Client: The site on Protein DsrB from Rouxiella badensis features a tryptophan in a strand rich in aromatic residues. How does this nanobody meet it?

Target: MGQIMKVNDLVTVKTDGGVRREGTVLEVETFYEGVMYLVALEDYPAGIWFFNESQSKDGTFVEPRDA

Starting nanobody: DVQLVESGGGLVQAGGSLRVSCAASGRTSSIATMGWFRQAPGKEREFVAAINWDGGSTYYADSVKGRFTISRDSAKNTVYLQMNSLKPEDTAVYYCAAPSRLIAGGTSHPRFYDYWGQGTQVTVSS

Structure prediction before any mutation:
Amino acid sequence: MGQIMKVNDLVTVKTDGGVRREGTVLEVETFYEGVMYLVALEDYPAGIWFFNESQSKDGTFVEPRDA
Amino acid sequence: DVQLVESGGGLVQAGGSLRVSCAASGRTSSIATMGWFRQAPGKEREFVAAINWDGGSTYYADSVKGRFTISRDSAKNTVYLQMNSLKPEDTAVYYCAAPSRLIAGGTSHPRFYDYWGQGTQVTVSS
Repeated sequence: MGQIMKVNDLVTVKTDGGVRREGTVLEVETFYEGVMYLVALEDYPAGIWFFNESQSKDGTFVEPRDA
Repeated sequence: DVQLVESGGGLVQAGGSLRVSCAASGRTSSIATMGWFRQAPGKEREFVAAINWDGGSTYYADSVKGRFTISRDSAKNTVYLQMNSLKPEDTAVYYCAAPSRLIAGGTSHPRFYDYWGQGTQVTVSS
């Protein structure tokens, strides 16, 4: 996992229900198990947390969008 | 603080059903996600199911999908795990858990759950 998104990056997020939404990274926390992102969404401007596991085979919850 | 208390565990024969409950008390208005984990002796705690912040999205481990159903009763601050078609390998202590932060994705990882119950034993005999 060489690519960690940064604060203010434009991203898409997947909820556990699988629908992707557009958002902006507000905070990044790095752990041994992966990277936790606080992502602002249109209806949640203060942000919601999403976790990208280092070893996930189900894809990532937070993915880059155009810069 | 939030306190979580599991109940409803017991002994059941293979193929049977059991419902475990998790009652939340304290500052429960800040809880939007609840998860169930289980631990068999000598094994690591494993994810079972979660119900997410939107009040309806559910997620299950592959080993229980189709057999277990997680649900929430907001009026009672209680989360349920209905376990059907039980197998001996489902034998474990079942724990409910809640994070202190709002998490909408990746809720299967125990690291991000801050509140844990004491556990309830479920034993499935053949």

Consultant: Binder L102 and A104, in CDR3, form backbone hydrogen bonds with that tryptophan, target W49. Binder R101 and R111 make salt bridges to target E29 and E33. Numbering is sequential, not an antibody scheme. All structures and outcomes here are computed, not measured.

Client: Does G106Y/H109R, in CDR3, help or hurt?

Consultant: It is predicted to help, and becomes the reference. Glycine's backbone bonded to target D16; tyrosine instead hydrogen-bonds to target D58 and rests against D58 and F61, plausibly adding buried surface. Binder R109 keeps histidine's contact with target E33 but loses F51. The pose also shifts, so neither change can take sole credit.

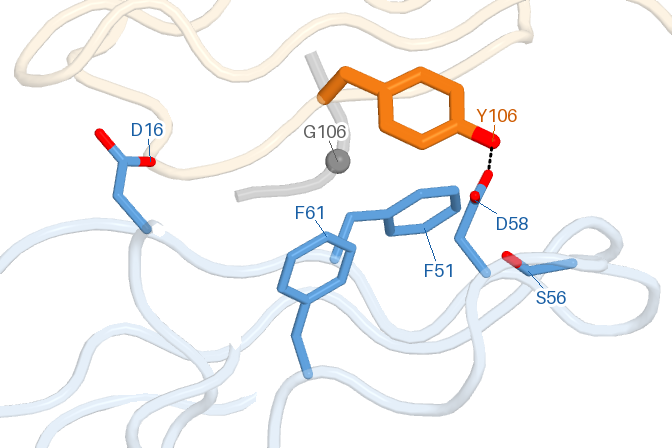
G106Y near target D16, D58 and F61, with old side chains gray, new ones orange and target residues blue. Throughout, dashed lines are the polar contacts of just the one model drawn; the text goes by what most predictions agree on, which may be fewer bonds.

Client: Does A104S/Y106R strengthen or weaken binding?

Consultant: It is predicted to weaken it greatly, with no reliable pose. Alanine lay against target I48 and F50, a greasy spot that may suit a hydroxyl poorly, but the tyrosine ring disappears too.

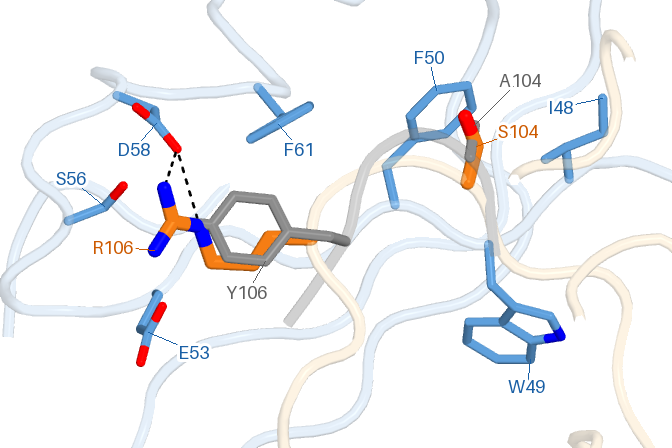
A104S/Y106R near target I48, W49, F50, D58 and F61.

Client: Is S57R/F112L an improvement or a regression?

Consultant: A predicted regression. In CDR2, arginine touches target D16 without serine's hydrogen bond. In CDR3, leucine keeps target F31 and F51 but no longer reaches M36. Either loss could matter, despite a new salt bridge from binder R109 to target E53.

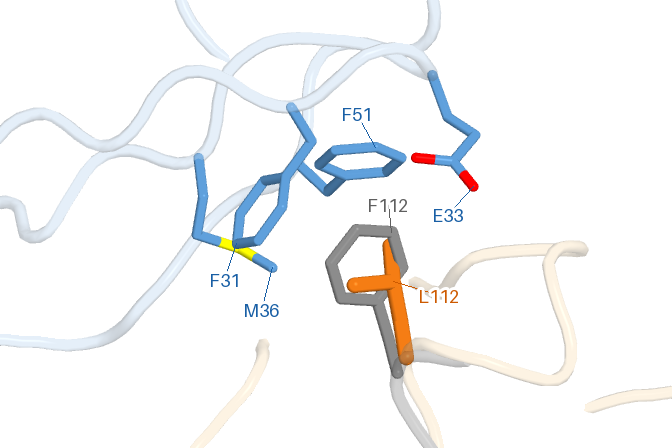
F112L near target F31, M36 and F51.

Client: What happens to affinity with G55A/Y59R, in CDR2?

Consultant: Predicted affinity falls. Position 55 loses its backbone bond to target D16. Tyrosine lay against target D58 and F61, whereas arginine only grazes D58, and binder Y106 loses F61 too.

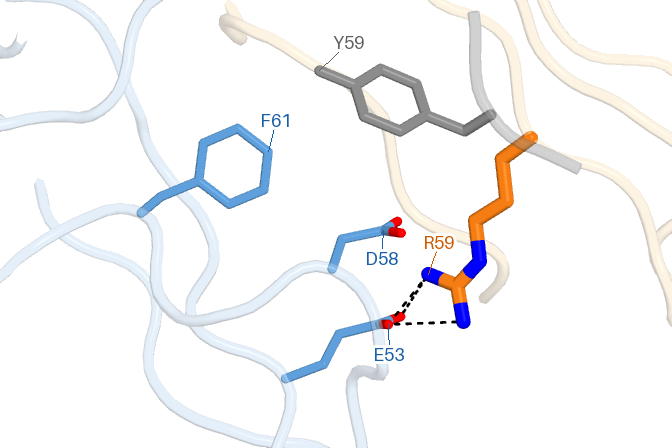
Y59R near target E53, D58 and F61.

Client: Where does Y59R/L102M land relative to the reference?

Consultant: Below it in the predictions. Arginine again gives up the ring's packing. Methionine keeps the backbone bond to target W49 but loses leucine's contact with I48.

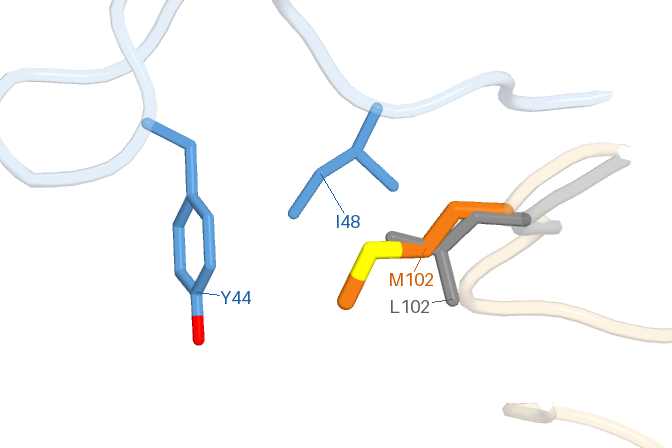
L102M near target Y44 and I48.

Client: Does D54S, in CDR2, help or hurt?

Consultant: Neither, as modelled, so the reference stays. Aspartate sat near the like charge of target D16, which serine only brushes. Any repulsion apparently costs little.

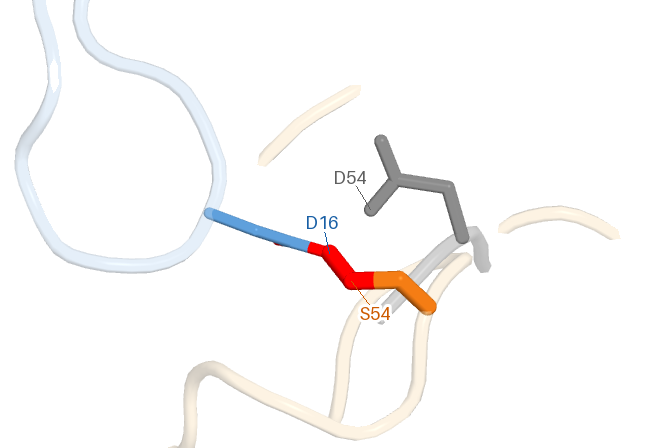
D54S near target D16.

Client: Does G105L/Y106P strengthen or weaken binding?

Consultant: It is predicted to weaken it, and no dependable pose emerges. Glycine hardly touched target F61, while tyrosine engaged both D58 and F61. Replacing a flexible glycine and adding a rigid proline may distort CDR3.

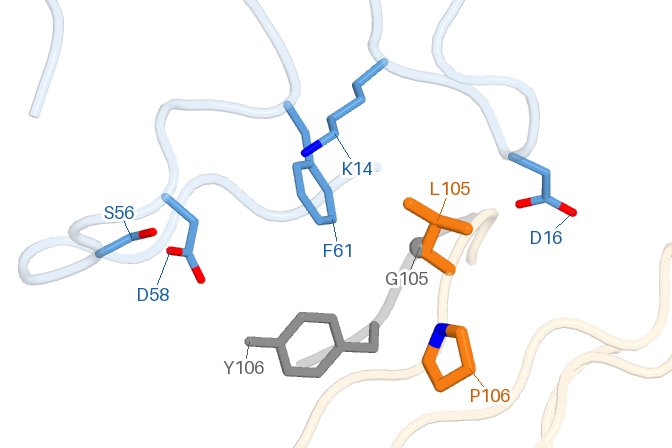
G105L/Y106P near target D16, D58 and F61.

Client: Is G55I/A104G an improvement or a regression?

Consultant: A predicted improvement, and the new reference. Glycine 55 offered only a backbone bond to target D16; isoleucine bonds there too and nestles against T15, I48 and F50. Position 104 gives up I48 and F50 but keeps its W49 backbone bond. Removing the methyl may make room for isoleucine, though neither change is tested alone. Binder D54 gains a hydrogen bond to target Y44, while binder S57 loses its bond to D16.

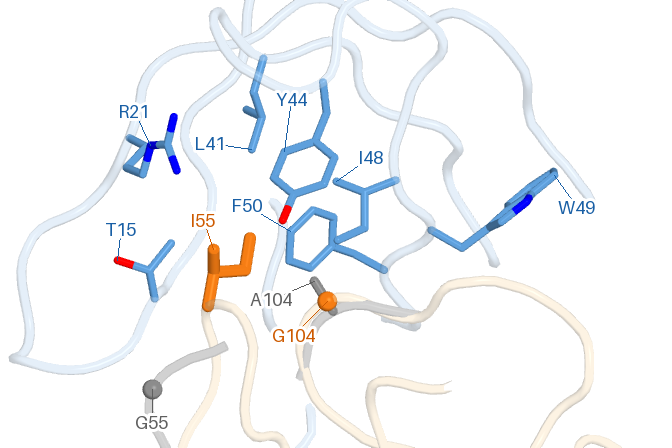
G55I/A104G near target T15, I48, W49 and F50, with the old binder laid onto the new pose.

Client: What happens to affinity with I55Y/G56R?

Consultant: Computed affinity falls. Tyrosine retains only target F50, losing T15, I48 and the D16 backbone bond, perhaps because the ring is too bulky. Arginine, like glycine before it, scarcely reaches D16.

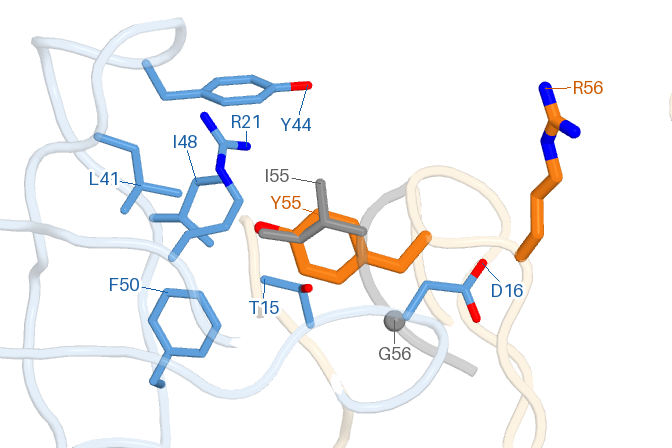
I55Y/G56R near target T15, D16, I48 and F50.

Client: Where does I55V/Y59R land?

Consultant: Far below the reference in the predictions. The shorter valine keeps target T15, F50 and the D16 bond but misses I48. Arginine trades target F61 for a salt bridge with D58, which suggests that pairing charges cannot make up for the lost hydrophobic contacts.

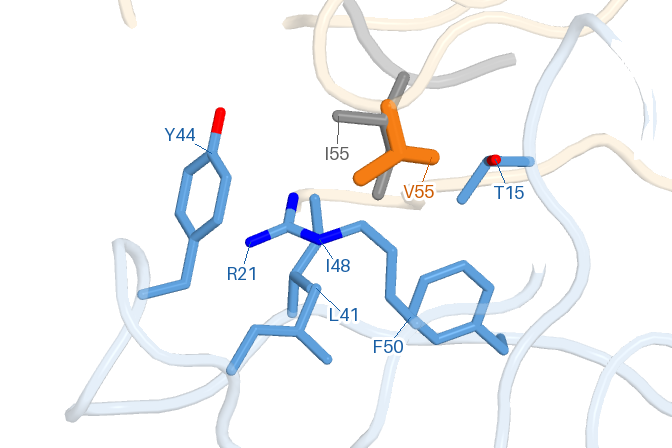
I55V near target T15, I48 and F50.

Client: Does Y106L/R111K help or hurt?

Consultant: It is predicted to hurt. Lysine preserves the salt bridge to target E33, while leucine keeps F61 but loses D58. Binder I55 also loses target I48 and its D16 bond, so the cost may be partly indirect.

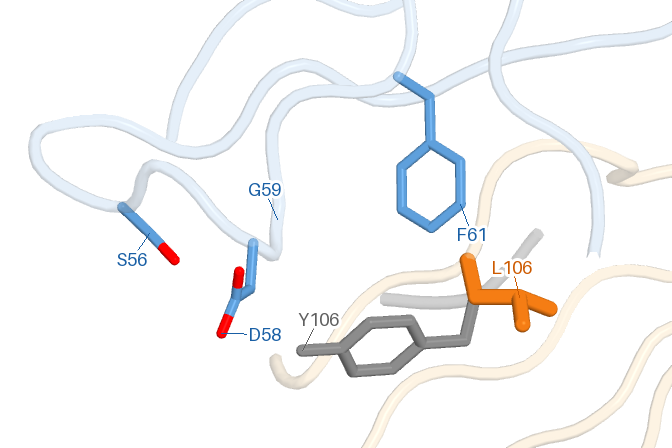
Y106L near target D58 and F61.

Client: Does G104D/S108D strengthen or weaken binding?

Consultant: It is predicted to weaken it sharply, leaving no trustworthy pose. Glycine bonded to the backbone of target W49, and serine hydrogen-bonded to target E53. One aspartate would probably face hydrophobic residues, the other a like charge.

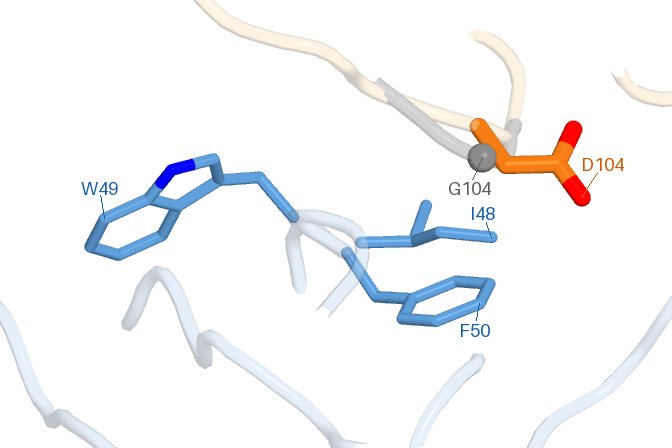
G104D near target I48, W49 and F50.

Client: Is Y59D/G104L an improvement or a regression?

Consultant: A large predicted regression, with the pose uncertain. Aspartate removes the ring that touched target F61 and may be repelled by D58. Leucine may crowd the backbone pairing with target W49.

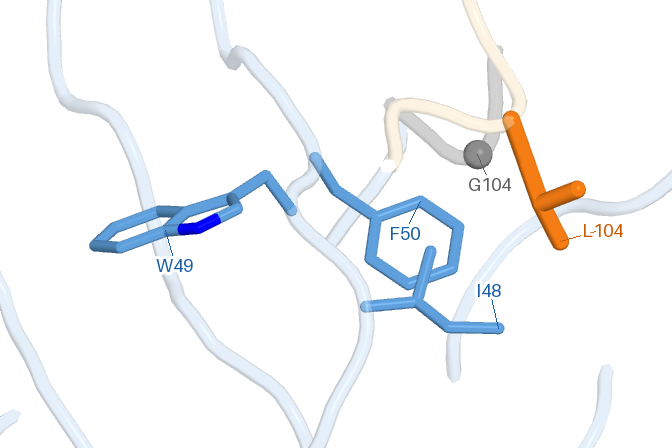
G104L near target I48, W49 and F50.

Client: What happens to affinity with I103L, in CDR3?

Consultant: Predicted affinity rises, and this becomes the reference. Isoleucine only skimmed target I48 and W49; leucine settles against W49 and F50. Branching one carbon farther from the backbone probably fits these rings better. Binder R101 also gains target M36, R111 gains F31, and T107 hydrogen-bonds to E53.

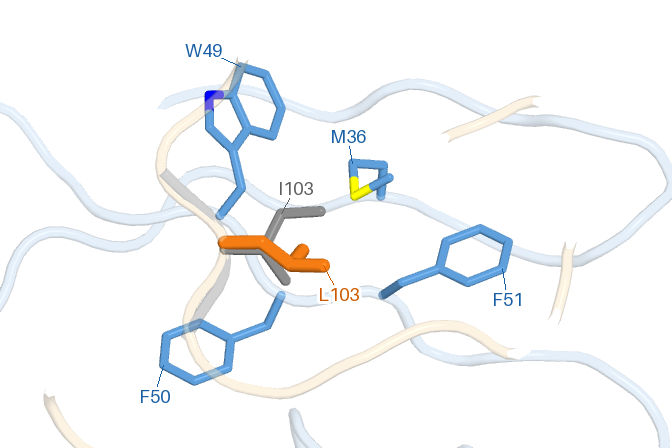
I103L near target M36, W49 and F50.

Client: Where does G56Y land?

Consultant: Below the reference, as computed. Tyrosine leans on target D16, which glycine hardly reached, while binder R111 loses target F31. These contacts do not clearly explain the drop.

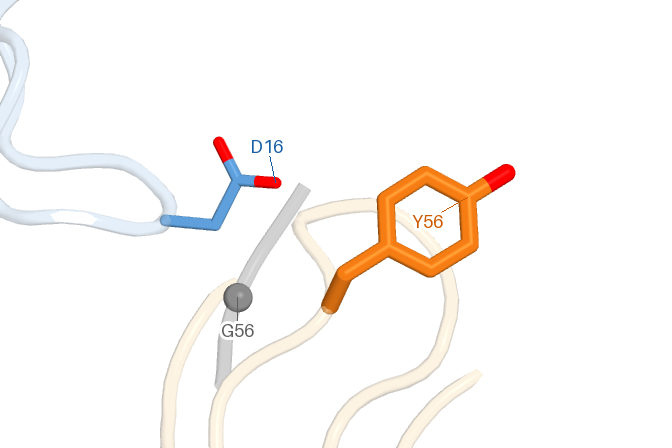
G56Y near target D16, with the old binder laid onto the new pose.

Client: Does L102M/Y106R help or hurt?

Consultant: It is predicted to hurt badly. Methionine keeps target I48 and the W49 bond but loses Y44. Arginine keeps F61 yet loses D58, despite their opposite charges. Binder I55 also loses target T15 and its D16 bond.

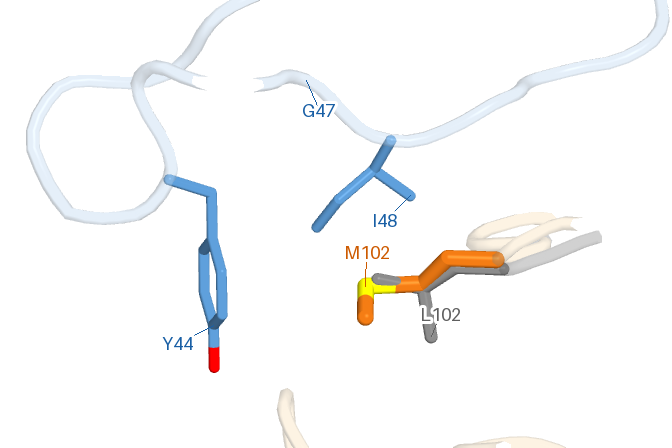
L102M near target Y44, G47 and I48.

Client: Which design is best overall?

Consultant: The one carrying G55I/I103L/A104G/G106Y/H109R. Its modelled interface is confident, and it is predicted to bind far better than the start.

Final nanobody: DVQLVESGGGLVQAGGSLRVSCAASGRTSSIATMGWFRQAPGKEREFVAAINWDIGSTYYADSVKGRFTISRDSAKNTVYLQMNSLKPEDTAVYYCAAPSRLLGGYTSRPRFYDYWGQGTQVTVSS

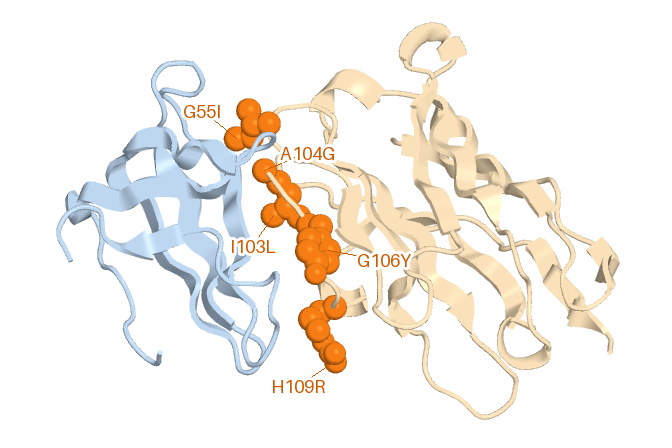
The final complex, with the target pale blue, the binder pale orange and side chains that differ from the start as orange spheres.

Client: What does this target want from a binder?

Consultant: The predictions favor backbone pairing with target W49 through binder L102 and G104, surrounded by well-fitted hydrophobic side chains: leucine at 103 against W49 and F50, and isoleucine at 55 against T15 and F50. They favor tyrosines at 59 and 106 against target F61, and phenylalanine at 112 against F31, M36 and F51. Polar partners complete the interface: binder R101 for target E29, R109 and R111 for E33, and T107 and S108 for E53.

The predictions argue against bulk at binder 56, larger or polar residues at 104, an acid at 108, and replacing either tyrosine, even with arginine beside target D58. Apart from I103L and G56Y, these preferences rest on paired changes or modelled contacts, so they are less certain position by position.